Researcher: This site mixes exposed hydrophobic side chains with charges of both signs, so a binder has to cover greasy patches while satisfying the polar groups beside them. The target is the [ribosomal protein bS18]-alanine N-acetyltransferase from Prochlorococcus.

Its sequence is: MNLKIIQLGEMHLNDCVDLDQKSSNGLWSKSQWEKELTDPKRICLGIIELQTKKLLGLCSAWLVIDELHITFIAVDPRNQRKGIGKFLLSDLIKRSKSLQINHIFLEVKQNNEPAKALYNSMGFKTVGKRSNFYQDGSDALLLNKETNNRS

The starting design, a helical minibinder of 69 residues, is: MTIKEGVEKLNKFVDSGSKDEEKYFELLDLFDKFIDEAYAKSNGPDIKQRKKEAREFILSLRQWSHENN

Backbone model:
């Protein structure tokens, strides 16, 4: 598999909507995706399989002063457990250092053990909980990674 | 409008169960303007509180997205 991480833009709108539908049951509307893909205070990354040009995963994050808030991260269901999520997150962390970001935040379902294990392995730690955060009534764990510390 | 007032409006919007996408985008525009102001004053004495409020705004908006899809 020949993979490339790219910064997503408006030309990838339909691909983002499709991946969201397949992986997250359509968390965001097409209009909401258009805002994410065109707003200069967002960082949208995708991982593309070079031979097929398919979008296999994406993440979106909001840049707020010295914080990066991951608001979406998903991998195509047919390509999970191939390290795609880790590749995306690793690249985002690398970019955060060049942007002098000090903290990366995200939330995850309390019972999503595979995602929690991945985030923990990458240095994210639980810093809070939000009750009844998801539609099914489940709680979110709030995670933070400290980045770009001075030497 | 302050980001605290924006968070209060967003929480009322979420609590109402509204699916009004136009209101969602109005709240985003207000948030973006607040962040621009906070960025310009990043060395101000209250920047820690502004970042905390911004985080609460983002979380509330994220919760709205999960509840309305």
């Amino acid at each position: 598999m020949n993979l490339k991480i790219i910064q997503l833009g408006e030309m990838h709108l339909n691909d983002c909507v499709d991946l969201d539908q397949k992986s997250s049951n359509g968390l965001w509307s097409k209009s909401q995706w258009e805002k994410e893909l065109t707003d200069p205070k967002r960082i949208c990354l995708g991982i593309i399989e070079l031979q097929t040009k398919k979008l296999l995963g994406l993440c979106s994050a909001w840049l707020v002063i010295d914080e990066l808030h991951i608001t979406f991260i998903a991998v195509d269901p047919r390509n999970q457990r191939k390290g795609i999520g880790k590749f995306l997150l690793s690249d985002l962390i690398k970019r955060s250092k060049s942007l002098q970001i000090n903290h990366i935040f995200l939330e995850v379902k309390q019972n999503n053990e595979p995602a929690k294990a991945l985030y923990n392995s990458m240095g994210f730690k639980t810093v809070g909980k939000r009750s009844n955060f998801y539609q099914d009534g489940s709680d979110a764990l709030l995670l933070n990674k400290e980045t770009n510390n001075r030497s | 409008m302050t980001i605290k007032e924006g968070v209060e409006k967003l929480n009322k919007f979420v609590d109402s169960g509204s699916k009004d996408e136009e209101k969602y985008f109005e709240l985003l525009d207000l948030f973006d303007k607040f962040i621009d102001e906070a960025y310009a004053k990043s060395n101000g004495p209250d920047i820690k509180q502004r970042k905390k409020e911004a985080r609460e705004f983002i979380l509330s908006l994220r919760q709205w997205s999960h509840e309305n899809n």

Modeller: Every structure and binding outcome here is a computed prediction, and none is an experimental measurement.

Researcher: Take D36E with S65V. Binder Asp36, in helix 2, forms a salt bridge with target Lys41, while Ser65, in helix 3, touches target Leu27 and hydrogen-bonds to Trp28. What do these substitutions do to affinity?

Modeller: They leave predicted affinity about the same, so the start remains the running best. Glu36 has no steady partner, and Val65 keeps target Leu27 but loses the hydrogen bond. A new salt bridge from binder Asp29 to target Lys35 may help compensate.

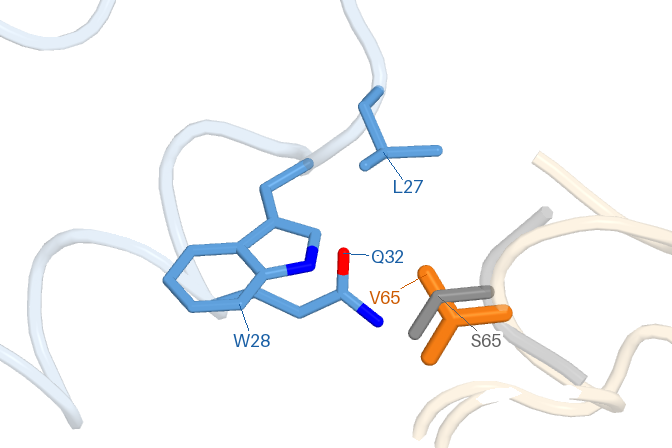
S65V, with the old side chain in gray, the new one in orange, and target Leu27, Trp28 and Gln32 in blue. Here and below, any dashes link polar atoms that lie close in one sampled model; the description keeps to bonds found in a majority of the models.

Researcher: Binder Tyr39, in helix 2, rests against target Ile65. True or false: with Y39W, the binder no longer binds as well as the running best.

Modeller: False; it is predicted to bind about as well, and Tyr39 stays. Tryptophan meets the same isoleucine, which suggests that the smaller ring already covers what is useful there.

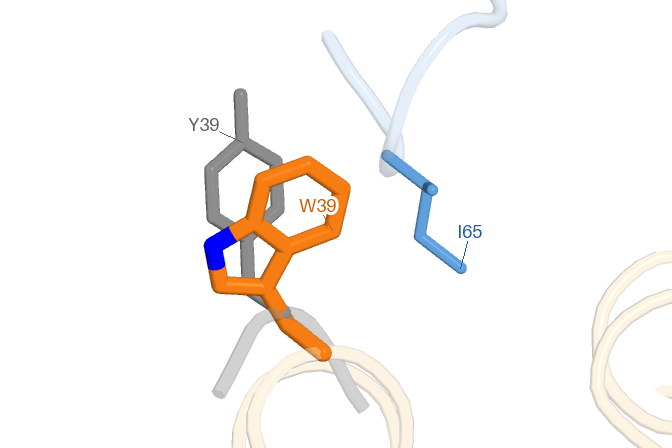
Y39W beside target Ile65.

Researcher: Binder Ala54, in helix 3, only grazes target Val64. Should A54L be considered a gain-of-binding variant?

Modeller: Yes, the predicted gain is large, and this becomes the running best. Leu54 packs against target Val64, probably filling a hydrophobic gap that a methyl group leaves open. Binder Ile35 also gains contact with target Lys41.

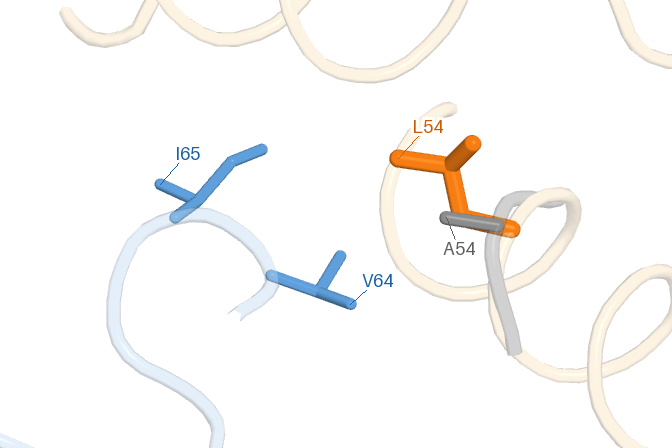
A54L with target Val64 and Ile65.

Researcher: Binder Glu21, in helix 2, hydrogen-bonds to target Ser29. Binder Arg62, in helix 3, pairs with target Glu107 and hydrogen-bonds to the Thr71 backbone. What does E21Y with R62H do to affinity?

Modeller: It reduces predicted affinity, so neither is kept. Tyr21 lies against target Ser29 and Gln32 without the hydrogen bond. His62 touches target Thr71 and Phe133 and hydrogen-bonds to Glu107, but the salt bridge and backbone bond are gone. Weaker polar pairing at either position could be responsible.

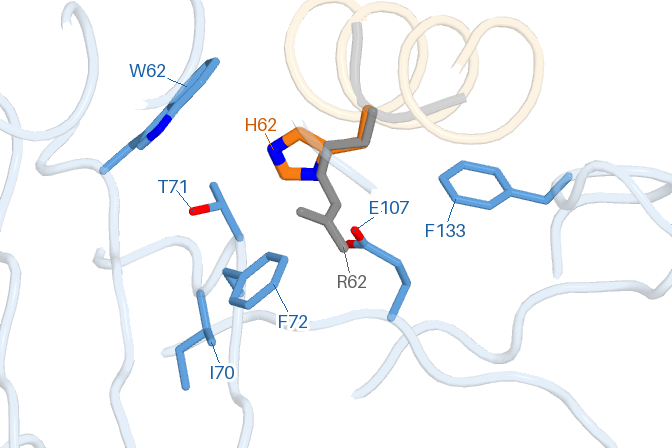
R62H among target Trp62, Thr71, Glu107 and Phe133.

Researcher: Binder Lys51, in helix 3, lies along target Ile65 and Glu67 and forms a salt bridge with Asp66. True or false: K51N binds less well than the running best.

Modeller: True, it is expected to bind less well, and Lys51 stays. Asparagine scarcely reaches target Asp66 and Glu67. This acidic patch seems to suit lysine's combination of length and positive charge.

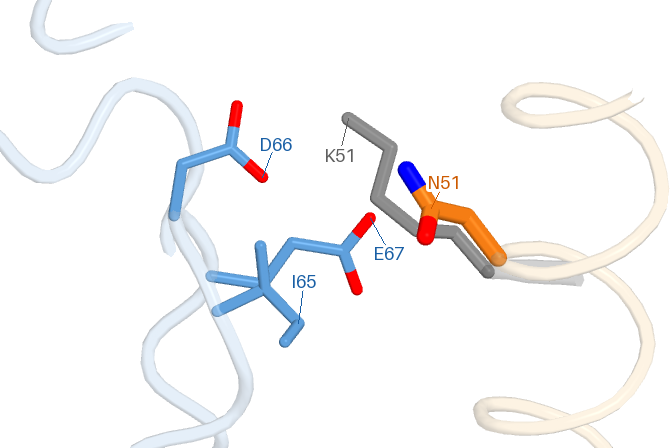
K51N beside target Ile65, Asp66 and Glu67.

Researcher: Binder Arg55, in helix 3, pairs with target Glu67 and touches His69 and Phe105, while binder Arg62 engages target Thr71 and Glu107. Is R55N with R62W a gain-of-binding variant?

Modeller: No, it is predicted to lose a great deal of binding, and both arginines stay. Asn55 contacts only target His69, with a hydrogen bond. Trp62 spreads across target Leu27, Trp28, Thr71, Phe72 and Phe133. That packing apparently cannot make up for the lost salt bridges and reach, though neither substitution can be blamed alone.

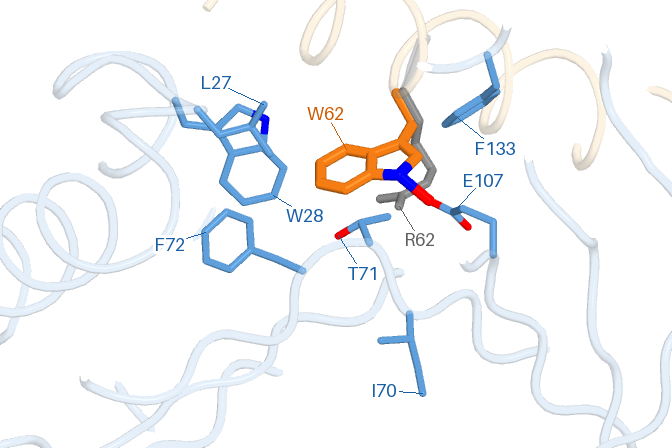
R62W among target Leu27, Trp28, Thr71, Phe72, Glu107 and Phe133.

Researcher: In helix 3, binder Ile58 sits against target Trp62 and His69, and the binder's own Glu67 just brushes target Gln135. How does I58V with E67L affect affinity?

Modeller: It raises predicted affinity, and both enter the running best. Val58 keeps the same partners, while Leu67 settles onto target Phe133 and Tyr134. Covering those rings is a plausible benefit, but the two substitutions are not separated here.

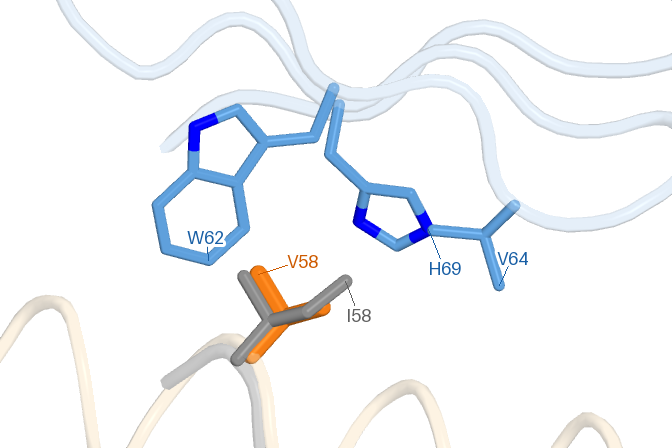
I58V with target Trp62, Val64 and His69.

Researcher: Binder Leu54 contacts target Val64, and binder Ser65 touches target Leu27 and hydrogen-bonds to Trp28. True or false: L54V with S65M falls short of the running best.

Modeller: True, modelled binding is far weaker, and the pair is dropped. Val54 still touches target Val64, while Met65 lies against target Trp28 and Gln32 without the hydrogen bond. The earlier Val65 variant tolerates losing that bond, so shorter reach at 54 or extra bulk at 65 seems a likelier cause.

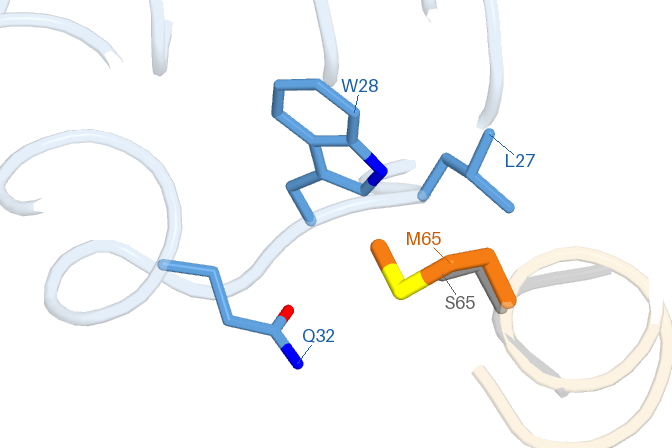
S65M beside target Leu27, Trp28 and Gln32.

Researcher: Binder Ile35, in helix 2, touches target Lys41 and Val64. Does I35V count as a gain of binding?

Modeller: No, it is predicted to be neutral, so Ile35 stays. Valine keeps target Val64 and gives up Lys41, suggesting that the lysine contact adds little.

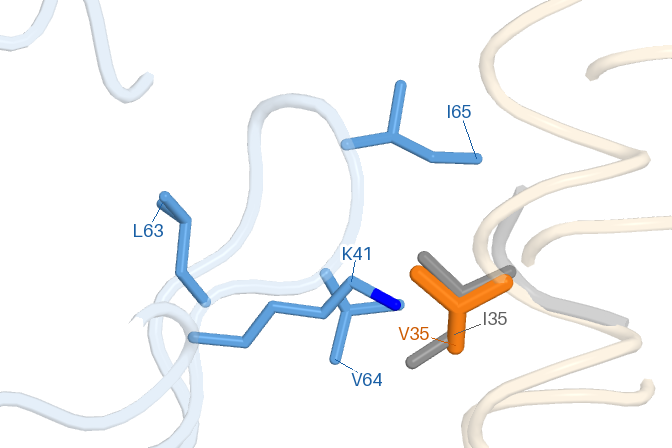
I35V with target Lys41, Leu63, Val64 and Ile65.

Researcher: Binder Leu67 covers target Phe133 and Tyr134. What does L67K do to affinity?

Modeller: Computed affinity hardly moves, and Leu67 is retained. Lysine leaves the rings and hydrogen-bonds to the side chain and backbone of target Asn132. This loop appears to accept polar bonding in exchange for hydrophobic packing.

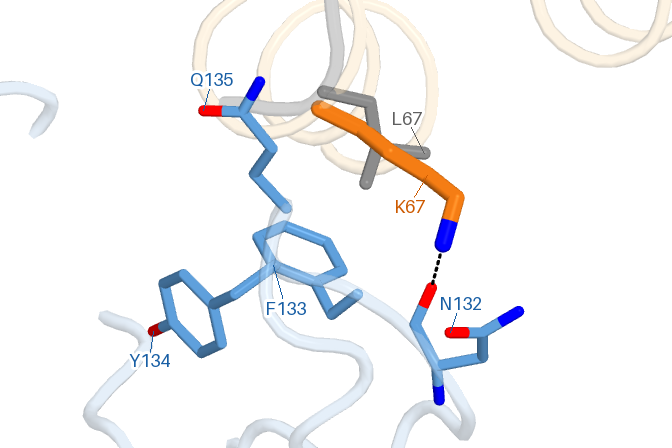
L67K along target Asn132, Phe133, Tyr134 and Gln135.

Researcher: In helix 3, binder Glu56 forms a salt bridge with target Arg130, and binder His66 nestles among target Leu27, Phe133 and Tyr134. True or false: E56Y with H66W weakens binding.

Modeller: False; predicted binding is about equal, and the running best stands. Tyr56 hardly meets target Arg130, while Trp66 keeps the histidine's partners. Either the salt bridge matters little or the larger ring offsets its loss.

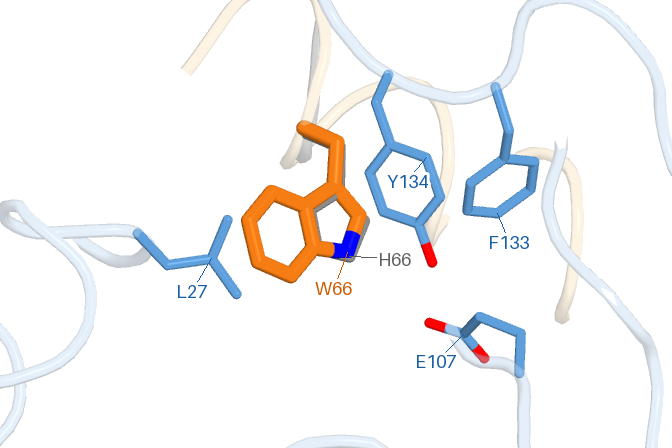
H66W among target Leu27, Glu107, Phe133 and Tyr134.

Researcher: Also in helix 3, binder Gln63 hydrogen-bonds to target Arg130 and the Asn132 backbone and touches Phe133. Binder Trp64 only skims target Gln32. Should Q63I with W64T be considered a gain-of-binding variant?

Modeller: No, the predicted loss is large, and neither is kept. The binder shifts on the target: Ile63 now meets target Trp28, Thr64 makes only glancing contacts, and binder Ser60 loses its hydrogen bond to target Arg130. Glutamine's hydrogen bonds may hold the helix in register, although removing the tryptophan could also contribute.

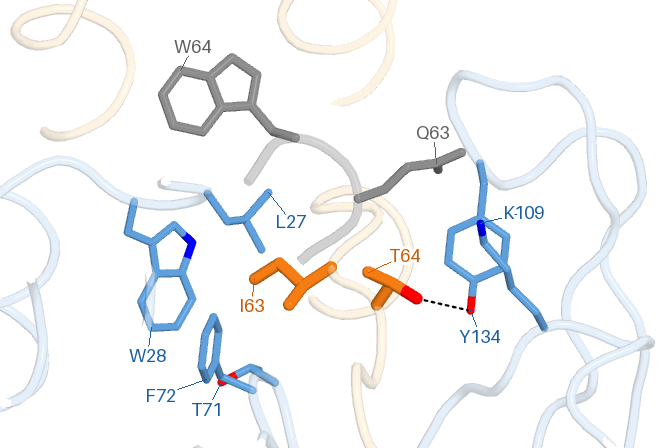
Q63I and W64T, with the old binder laid onto the new pose, near target Leu27, Trp28, Thr71 and Tyr134.

Researcher: Binder Val58 sits against target Trp62 and His69. What does V58Q do to affinity?

Modeller: It leaves predicted affinity essentially alone, so Val58 stays. Glutamine keeps both contacts and adds a hydrogen bond to target His69. Binder Glu21 and Arg62 lose hydrogen bonds to target Gln32 and the Thr71 backbone, respectively, which may cancel any benefit.

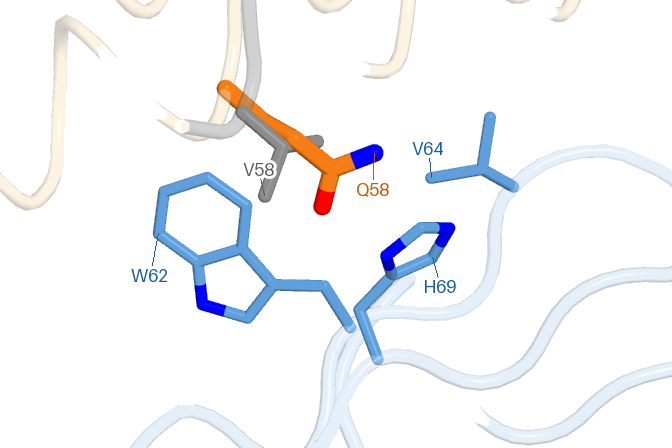
V58Q with target Trp62, Val64 and His69.

Researcher: V58I changes that same valine, and R62L replaces the binder arginine that engages target Thr71, Glu107 and Phe133. True or false: together they bind less well than the running best.

Modeller: False; the variant is expected to bind about as well, though it is not carried forward. Ile58 keeps target Trp62 and His69. Leu62 touches target Thr71 and Phe133 with no salt bridge. A charge at 62 therefore seems dispensable in this setting, and its removal alone is unlikely to explain the histidine and tryptophan variants.

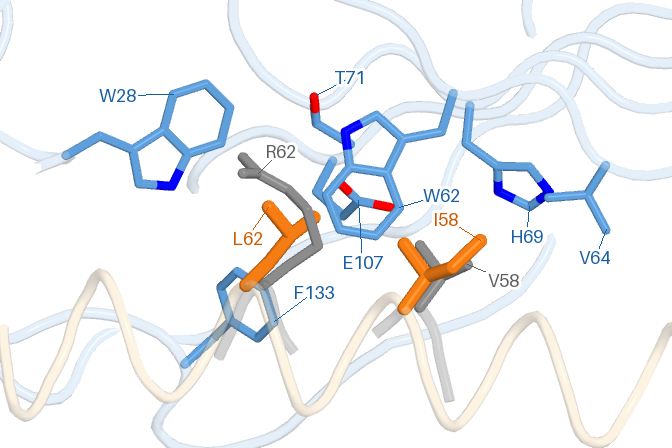
R62L and V58I among target Trp62, His69, Thr71, Glu107 and Phe133.

Researcher: Binder Arg55 spans target Glu67, His69 and Phe105, and binder Leu59, a helical turn away, touches target Leu142. Is R55K with L59P a gain-of-binding variant?

Modeller: No, predicted binding falls sharply, and both are dropped. Lys55 keeps the salt bridge to target Glu67 but loses the rings, and Pro59 touches target Arg130 instead of Leu142. Proline lacks the backbone NH that a helix needs, so it is a natural suspect, but the lost arginine packing may matter too.

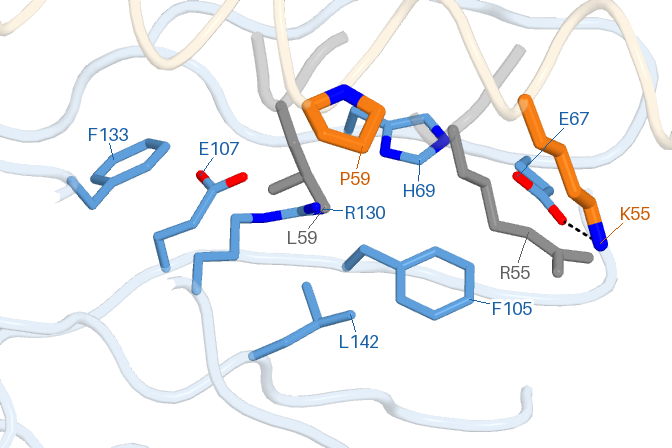
R55K and L59P with target Glu67, His69, Phe105, Arg130 and Leu142.

Researcher: Binder Asn11, in helix 1, is only just within reach of target Arg130. How does N11D affect affinity?

Modeller: Predicted affinity is about unchanged, and Asn11 stays. Aspartate makes no steady target contact, so it is probably too peripheral to exploit the arginine's charge.

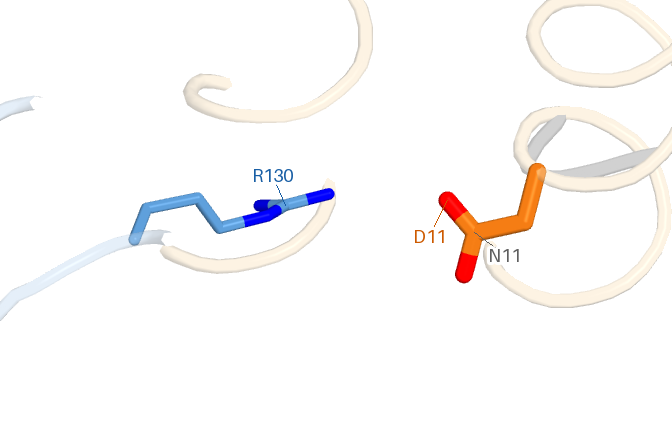
N11D and target Arg130.

Researcher: Binder His66 contacts target Leu27, Phe133 and Tyr134. True or false: with H66F, binding no longer matches the running best.

Modeller: False; modelled binding is comparable, and His66 stays. Phenylalanine meets the same residues, as tryptophan does, suggesting that several kinds of flat ring can serve here.

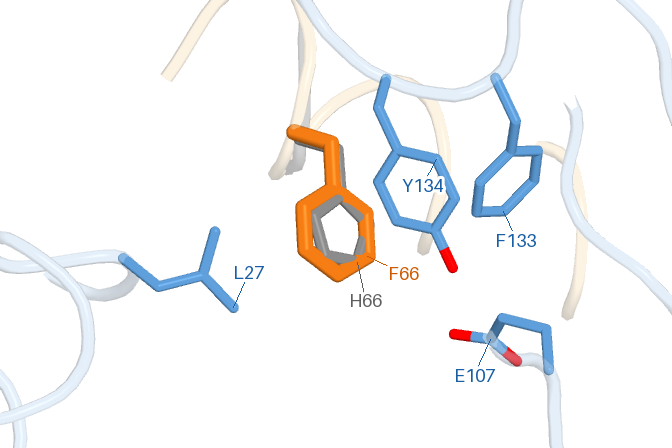
H66F among target Leu27, Glu107, Phe133 and Tyr134.

Researcher: H66R replaces that same histidine, and Q63D replaces the binder glutamine bonded to target Arg130 and the Asn132 backbone. Does the pair gain binding?

Modeller: No, it is predicted to bind far less well and is dropped. Asp63 forms a salt bridge with target Arg130 but loses the Asn132 bond. Arg66 keeps the histidine's partners and adds a backbone hydrogen bond with target Gln135. Like isoleucine, aspartate lacks glutamine's side-chain hydrogen-bond donor, which could explain both losses, though neither variant isolates position 63.

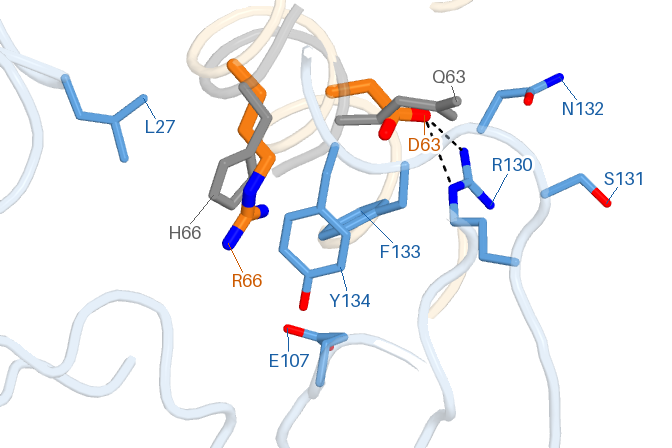
H66R and Q63D near target Leu27, Arg130, Asn132, Phe133 and Tyr134.

Researcher: Binder Ser42, in a loop, has no steady target contact, and binder Val58 touches target Trp62 and His69. What does S42R with V58S do to affinity?

Modeller: It raises predicted affinity, and both enter the running best. Arg42 has no steady partner either. Ser58 keeps both contacts and hydrogen-bonds to target His69, while binder Phe31 gains target Val64. The neutral Gln58 variant shares those features, so the contacts do not fully explain the gain. Serine's small size or an indirect effect of Arg42 may contribute.

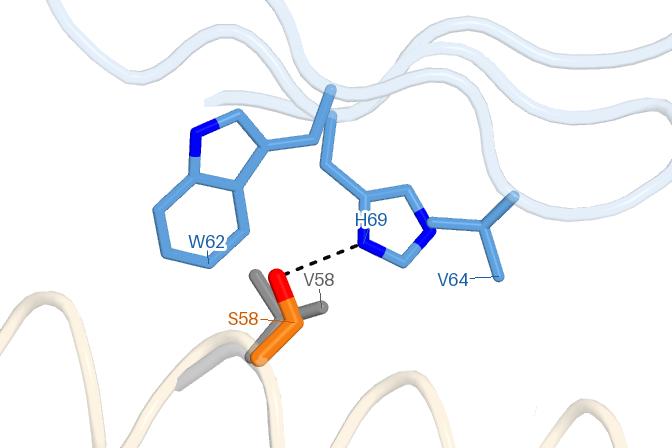
V58S with target Trp62, Val64 and His69.

Researcher: Which design is best overall?

Modeller: The one carrying S42R, A54L, I58S and E67L relative to the start. It is predicted to bind far better than the starting design, with a confidently modelled interface.

Its sequence is: MTIKEGVEKLNKFVDSGSKDEEKYFELLDLFDKFIDEAYAKRNGPDIKQRKKELREFSLSLRQWSHLNN

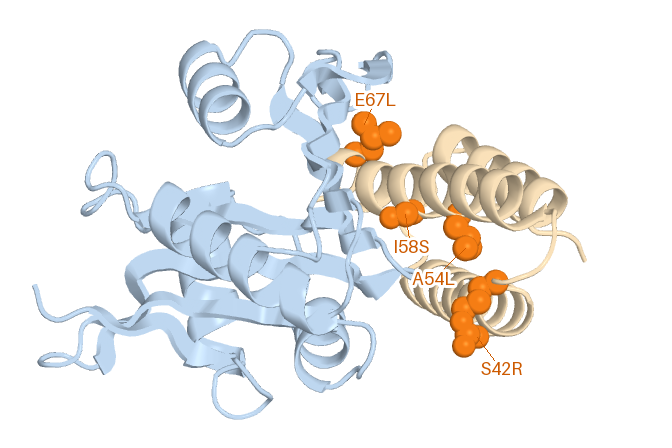
The final complex, with the target in pale blue, the binder in pale orange and the side chains that differ from the start as orange spheres.

Researcher: What does this target want from a binder?

Modeller: The predictions favor an interface carried by helices 2 and 3, with hydrophobic cover over target Trp62, Val64 and Ile65. Binder Leu28, Phe31, Ile35, Tyr39 and Leu61 supply much of it, and the clearest preference is for leucine at 54, reaching target Val64. Beside that patch, they favor a long positive side chain at 51 for target Asp66.

Paired substitutions suggest, less firmly, keeping binder Arg55 against target Glu67, His69 and Phe105, and binder Gln63 bonded to target Arg130 and Asn132. The best design has small polar serines at 58 and 65. Several rings suit 66, leucine or lysine suits 67, and 62 accepts arginine or, alongside Ile58, leucine.

The predictions argue against shortening 51 or 54, and they counsel caution over replacing Arg55 or Gln63, adding bulk at 65, or putting proline in helix 3. A new hydrogen bond or salt bridge does not by itself ensure better predicted binding.